Q: What are the starting sequences?

A: The target is an ASCH domain-containing protein from Bacillaceae: MEHTMRLNETPFYSMKSGRKKVEVRLNDEKRRRVKVGDTITFTKIPEGNETLTVEVISLKQYSSFKEMYENIPASDFDAVGSSIGEMVEQTYQIYSPEKEKEWGTLAIIIRLMDGKSHKY

Q: And the binder is this nanobody, numbered sequentially rather than by an antibody scheme: EVQLVESGGGLVQPGGSLRLSCAASGFTVSYRSMAWYRQAPGKGRELVAGIYTDGSTNYADSVKGRFTISRDNAKNTLYLQMNSLRPEDTAVYYCAADAYWFVSSDEVSYYWGQGTLVTVSS

Predicted complex (target, then binder):
């Protein structure tokens, strides 16, 4: 099954380069539809003119972002040099602790399908 | 809190040069993707140049070879060197920083400066 998601510019280029191997999201209704073996096409925002496609290798659910970051190396997020506390603080600027409690968190382990992005 | 303050805009003749500056506070310029956008009268905001966390750059075709994006980590400042300016480069130029680092969402979020006007005319 193919999914579409949007990806901000910094993490988009990190994933395109192969440094970011794990995508971090709330385990909301849209993310709960993703299964291992599915594909995700990410559109880079705000331009919307570039995409990249990945295969879902593994899915890992955690009750909190803190637990996720304790169990997955910072290098897989392309966050080397950051403490877990710094990573959690940054994440809470985007996904509130209330949303974290409501939905839980999802780590999406990915592999680039063709090693390149597509522009259009 | 993140703030971006542009400066260096002004009136310049065709063929001239300007250097735009964007002083950043609330984050380190090398940790985020950053960009210059411009908006000409009656047009949408368009990407001019981007610089990413790995140091790679991207330029609009219309400015390649004339404009250079760079950053100075000691001054926490993003630059746009604009050479061989043309009347069609006339616009308000905006500094932008990605609000996201390693985490993303489905929503667009940049921090933006107030903009600096560049006018290229005789």
């Amino acid at each position: 099954m193919e999914h579409t998601m949007r990806l901000n510019e910094t993490p988009f280029y990190s994933m395109k380069s192969g440094r970011k191997k794990v995508e971090v999201r709330l385990n909301d209704e849209k993310r709960r539809r993703v299964k291992v073996g599915d594909t995700i096409t990410f559109t880079k925002i705000p331009e919307g003119n570039e995409t990249l496609t990945v295969e879902v290798i593994s899915l890992k659910q955690y009750s909190s972002f803190k637990e996720m970051y304790e169990n997955i190396p910072a290098s897989d997020f392309d966050a080397v040099g950051s403490s877990i506390g710094e990573m959690v603080e940054q994440t809470y600027q985007i996904y509130s602790p209330e949303k974290e409690k409501e939905w839980g968190t999802l780590a999406i382990i990915i592999r680039l399908m063709d090693g390149k992005s597509h522009k259009y | 809190e993140v703030q971006l303050v542009e400066s260096g805009g002004g009136l310049v003749q065709p063929g001239g040069s300007l250097r735009l500056s964007c002083a950043a506070s609330g984050f380190t310029v090398s940790y985020r993707s950053m960009a210059w956008y411009r908006q000409a009268p009656g047009k949408g905001r368009e990407l001019v140049a981007g610089i990413y966390t790995d140091g790679s750059t991207n330029y609009a075709d219309s400015v390649k070879g004339r404009f250079t994006i760079s950053r100075d980590n000691a001054k926490n400042t993003l630059y746009l060197q604009m050479n061989s300016l043309r009347p069609e480069d006339t616009a308000v130029y905006y500094c932008a920083a990605d609000a996201y680092w390693f985490v993303s969402s489905d929503e667009v979020s940049y921090y933006w400066g107030q903009g600096t006007l560049v006018t290229v005319s005789s």

Where does it sit?

A: Mostly its CDR3 loop meets the target. Binder F102 and V103 rest against a largely hydrophobic surface, S104 hydrogen-bonds to target N8, and binder D106 pairs with target R25, K30 and R31. Every structure and binding effect here is computed, not measured.

Q: What happens to binding with D to E at position 54?

A: It likely stays put. Binder D54 forms a salt bridge with target R19, while the longer glutamate only grazes target Y13 and R19. That bridge may matter little, and the starting design stays.

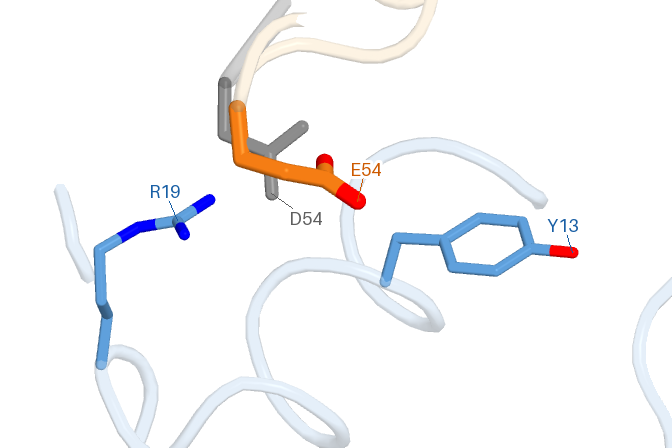
D to E at position 54 near target Y13 and R19, with the old side chain gray, the new one orange and target residues blue. In every panel, a dashed line is a polar contact in that particular model; some don't hold up in repeat predictions, and the text doesn't count them.

Q: Does V to H at position 103 make a weaker or stronger partner?

A: Weaker, it appears. The valine nestles against target T91, I94 and Y95, a surface that may suit a polar ring poorly. The candidate cannot be placed reliably, so its contacts are unknown.

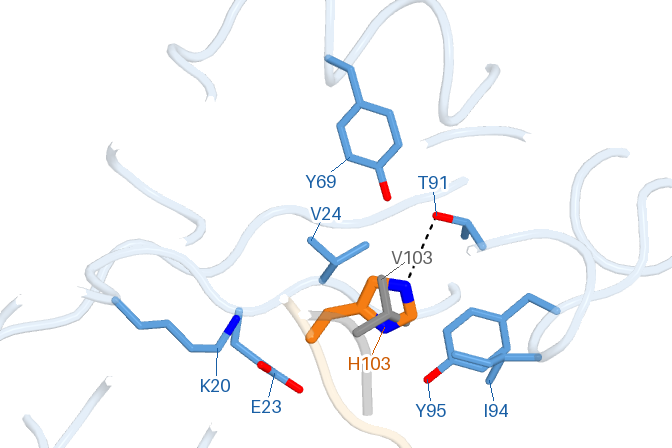
V to H at position 103, with target T91, I94 and Y95.

Q: Could S to Q at position 33, W to I at 101 and S to T at 104 weaken the interaction?

A: Yes, they likely do. The original serines hydrogen-bond to target T10, N8 and Y95, and the tryptophan lies against target A79, S82 and Q90. No dependable structure emerges, and no single mutation can be blamed.

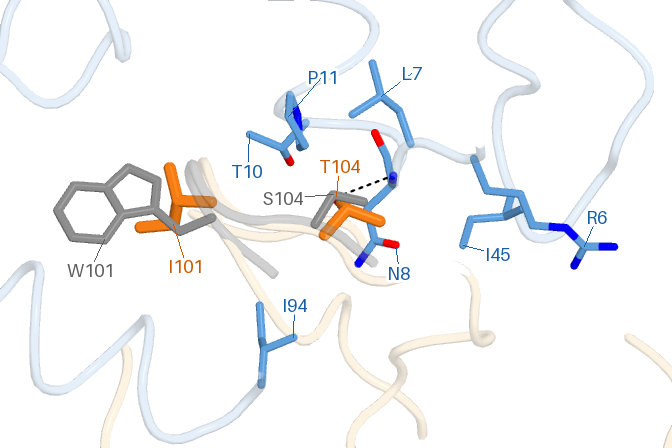
S to T at position 104 and W to I at 101, with target N8, P11 and I94.

Q: Is binding enhanced by Y to V at position 52, D to R at 98 and W to Q at 101?

A: No, it is predicted to be essentially unaltered. The valine loses contact with target E9 and Y13, the arginine bonds to target N8 instead of T10, and the glutamine reaches target Q93 and I94. The binder shifts, perhaps balancing losses with gains. None is kept.

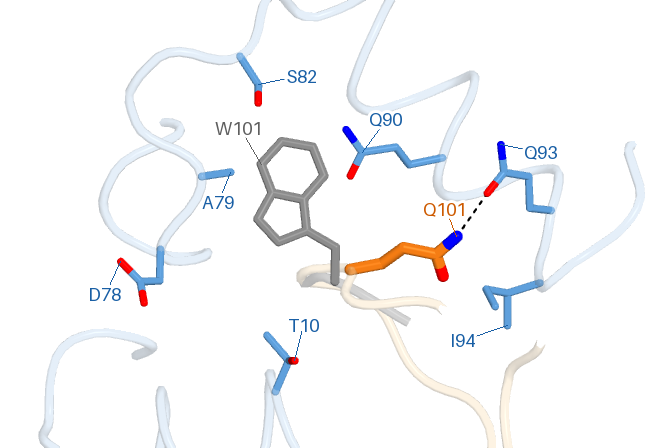
W to Q at position 101, with target A79, Q93 and I94.

Q: What happens with D to S at position 54, S to I at 104 and S to T at 109?

A: Binding likely goes down, and the pose is uncertain. Serine cannot form the salt bridge to target R19, and isoleucine has no hydroxyl to offer target N8. Either could contribute, as could the mutation at 109.

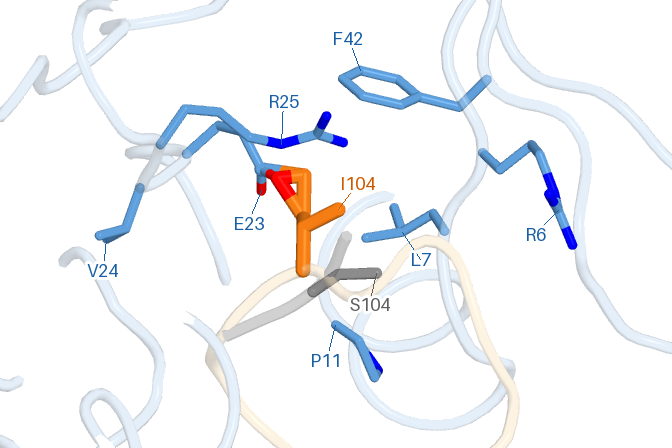
S to I at position 104, with target L7, P11 and V24.

Q: Do D to H at position 98, Y to V at 100 and S to T at 105 make a weaker or stronger partner?

A: Apparently neither. These positions trade hydrogen bonds to target T10 and N8 for packing, while binder S104 switches from target N8 to E23 and V24. The exchanges may cancel out. The start remains the best design so far.

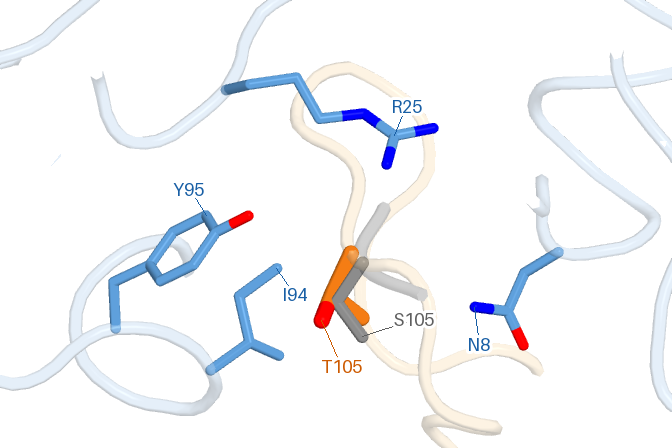
S to T at position 105, with target N8, I94 and Y95.

Q: Could Y to F at position 100 weaken the interaction?

A: Unlikely; it should strengthen it. The residue still touches target N8 and I94, keeps its backbone bond to target T10, and now meets target P11. Shedding the hydroxyl probably suits the nonpolar proline and isoleucine. The mutation is kept.

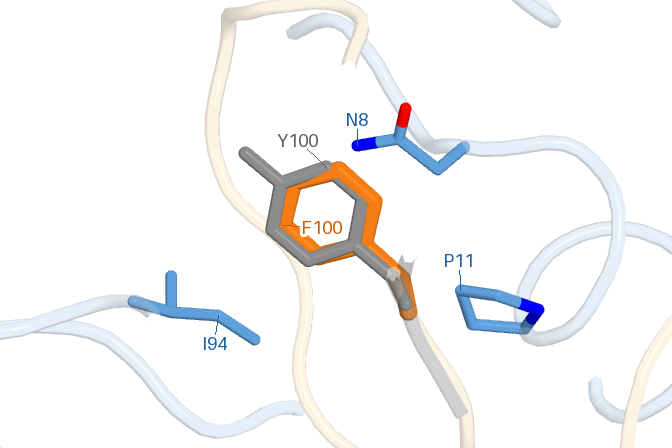
Y to F at position 100, with target N8, P11 and I94.

Q: Is binding enhanced by V to L at position 103?

A: No, predicted binding is diminished. Leucine retains target V24, T91 and I94 but loses Y95, and binder D106 loses its bridge to target R31. The longer side chain may nudge this version of the loop out of place.

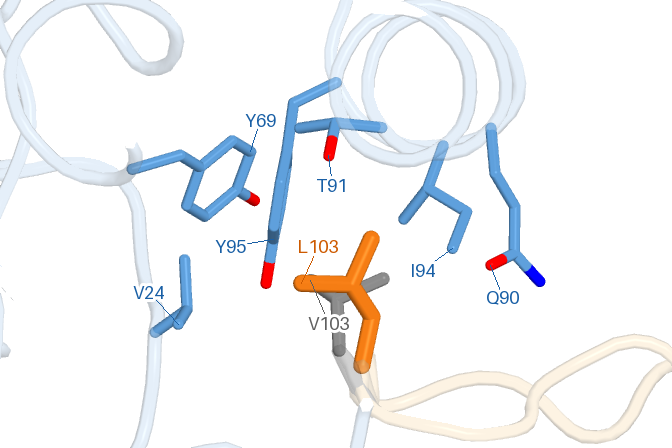
V to L at position 103, with target V24, I94 and Y95.

Q: What happens with S to F at position 105?

A: Binding likely goes down. The ring adds contact with target I94, but binder S104 leaves target P11 and binder D106 loses a bond to target R6. The bulk seems to cost its neighbors more than it gains.

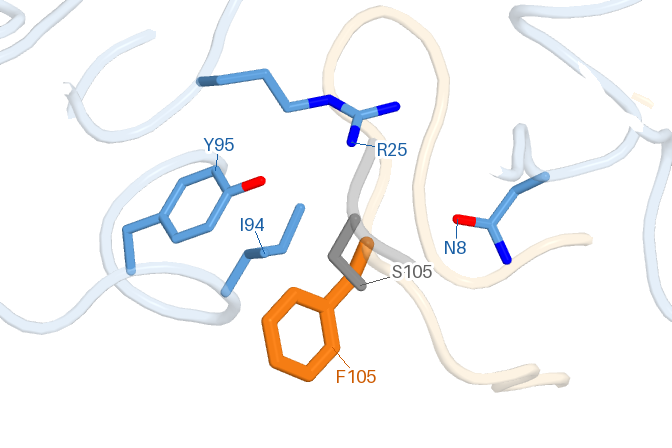
S to F at position 105, with target N8, I94 and Y95.

Q: Do A to R at position 99, W to R at 101 and V to L at 103 make a weaker or stronger partner?

A: Stronger, it appears, and all three are kept. Where alanine hardly reached the target, binder R99 hydrogen-bonds to target Q93. Binder R101 swaps some packing for bonds to the backbone of target D78 and V80, and the leucine adds target Q90. Since leucine alone fared worse, the arginines probably outweigh it or change how it fits.

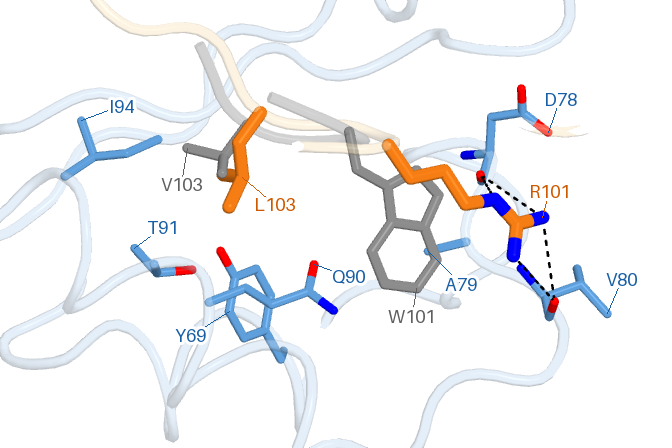
V to L at position 103 and W to R at 101, with target D78, V80 and Q90.

Q: Could S to D at position 33, R to G at 101 and D to K at 106 weaken the interaction?

A: Yes, likely by a lot, and no trustworthy pose remains. Aspartate brings negative charge near target E9, glycine gives up the arginine's reach, and lysine puts positive charge by the target's basic patch. Any of these could be responsible.

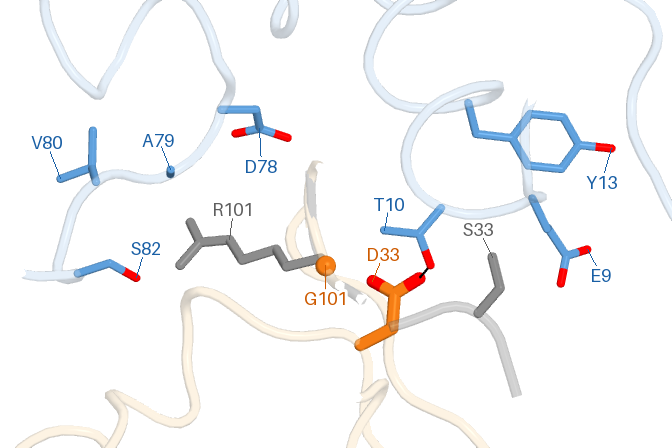
R to G at position 101 and S to D at 33, with target E9, D78 and V80.

Q: Is binding enhanced by R to A at position 99, F to Y at 100 and L to A at 103?

A: No, it is expected to be diminished. The bond to target Q93 disappears, and binder A103 reaches only target V24. The tyrosine regains a backbone bond to target T10, apparently too little to compensate.

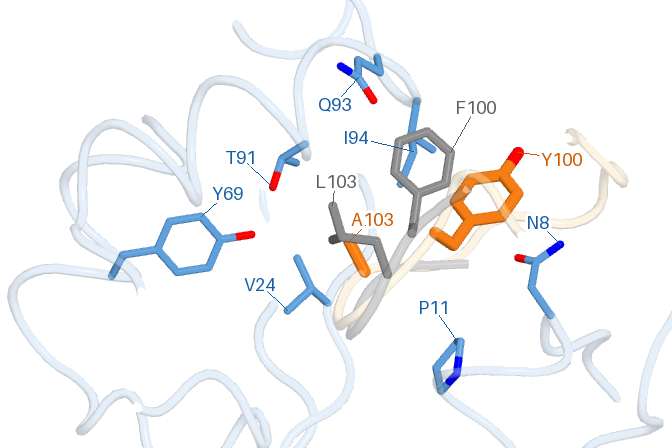
L to A at position 103 and F to Y at 100, with target V24, Q93 and I94.

Q: What happens with Y to R at position 110?

A: Binding likely goes up. A hydrogen bond to target E9 becomes a salt bridge, and the arginine also leans on target P46. Matching that negative charge plausibly explains the gain, and the mutation carries forward.

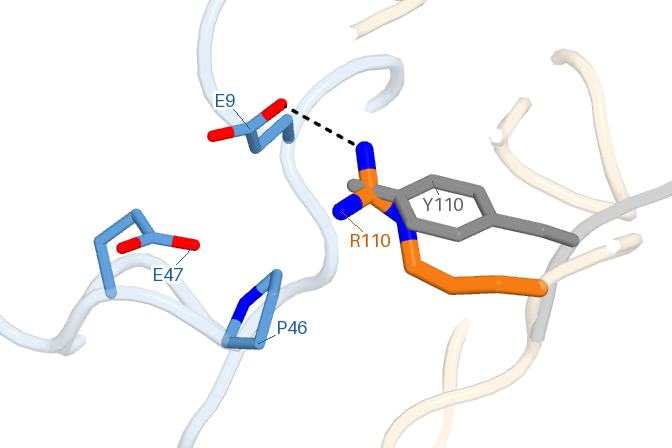
Y to R at position 110, with target E9, P46 and E47.

Q: Does L to G at position 103 make a weaker or stronger partner?

A: Much weaker, it appears. Leucine fills the space among target V24, Q90, T91 and I94, whereas glycine merely brushes target P11 and I94. That probably leaves a gap and loosens the loop.

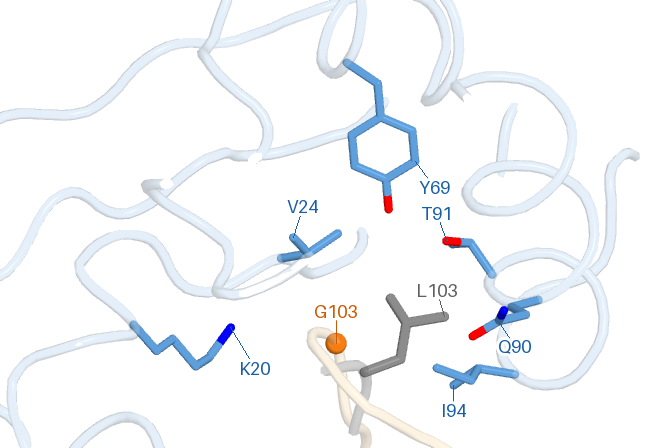
L to G at position 103, with target V24, T91 and I94.

Q: Could S to H at position 33, Y to D at 52 and D to Q at 106 weaken the interaction?

A: Yes, they likely do. The histidine adds packing and the new aspartate pairs with target R19, but neutral glutamine forfeits the salt bridges to target R25, K30 and R31. That loss is a plausible cause, though this candidate does not isolate it.

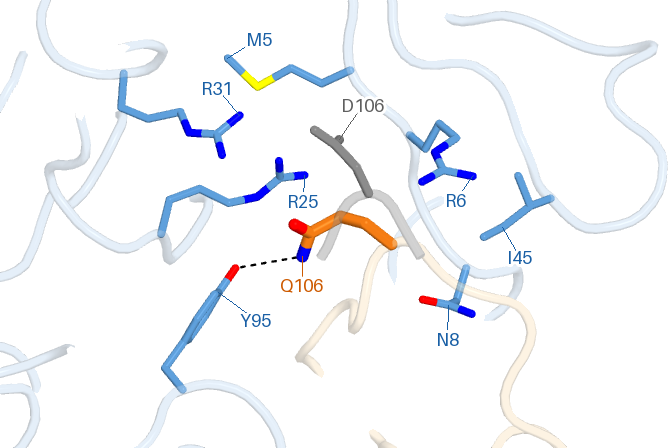
D to Q at position 106, with target R6, R25 and R31.

Q: Is binding enhanced by Y to R at position 31, V to L at 108 and S to Y at 109?

A: Yes, predicted binding is enhanced, and all three are kept. The tyrosine preserves a backbone bond to target N8 and adds packing against target I94. The leucine covers target I45 and P46 as valine did, and position 31 stays peripheral. Their separate shares are unknown.

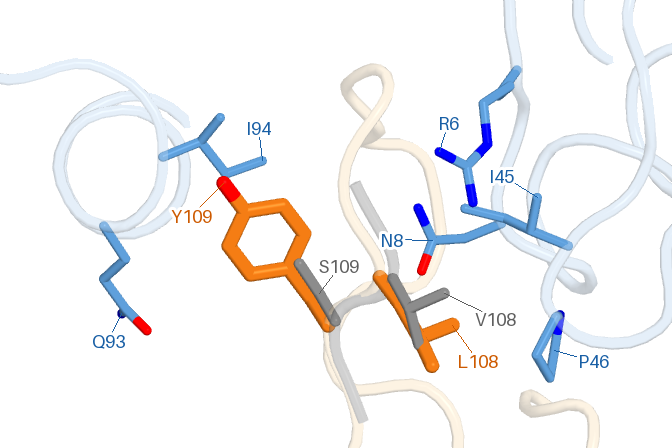
V to L at position 108 and S to Y at 109, with target I45, P46 and I94.

Q: What happens with S to N at position 104?

A: Binding likely drops sharply. Asparagine keeps the serine's contacts with target L7 and N8 and adds target R6 and R25, so local contacts do not explain it. Binder F100, R101 and D106 lose contacts, which may reflect a strained loop.

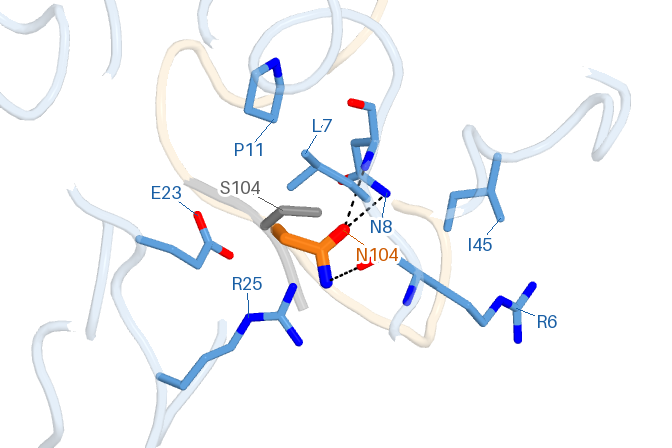
S to N at position 104, with target R6, N8 and R25.

Q: Which design comes out best overall?

A: This one, predicted to bind far better than the start, with a confidently modelled interface: EVQLVESGGGLVQPGGSLRLSCAASGFTVSRRSMAWYRQAPGKGRELVAGIYTDGSTNYADSVKGRFTISRDNAKNTLYLQMNSLRPEDTAVYYCAADRFRFLSSDELYRYWGQGTLVTVSS

Its new residues are R31, R99, F100, R101, L103, L108, Y109 and R110.

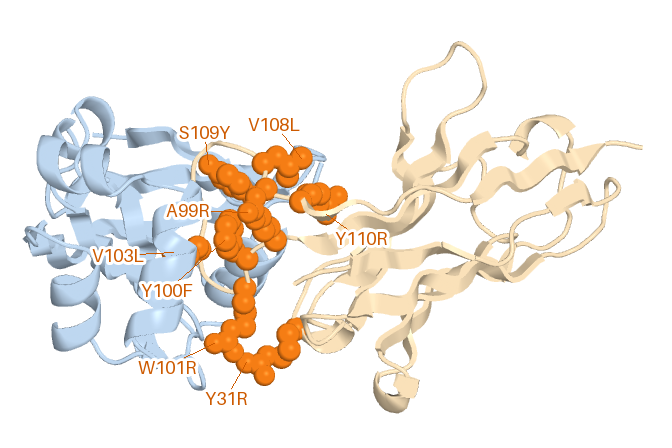
The final complex, with the target pale blue, the binder pale orange and the mutated side chains as orange spheres.

Q: What does this target want from a binder?

A: The predictions favor a hydrophobic center in CDR3: phenylalanine at 100 by target I94, an aliphatic side chain at 103, and F102, never varied, against target Y69, F77, A79 and M87. Leucine at 103 comes out ahead only alongside arginines at 99 and 101, which bond to target Q93 and the backbone around V80.

Around that center, they favor a small serine at 104 for target N8, aspartate at 106 for target R25, K30 and R31, and arginine at 110 for target E9. Binder L108 and Y109 supply packing, though they are favored only as a group with binder R31. The predictions argue against glycine or histidine at 103, anything larger at 104, a bulky ring at 105 and, less certainly, losing the negative charge at 106.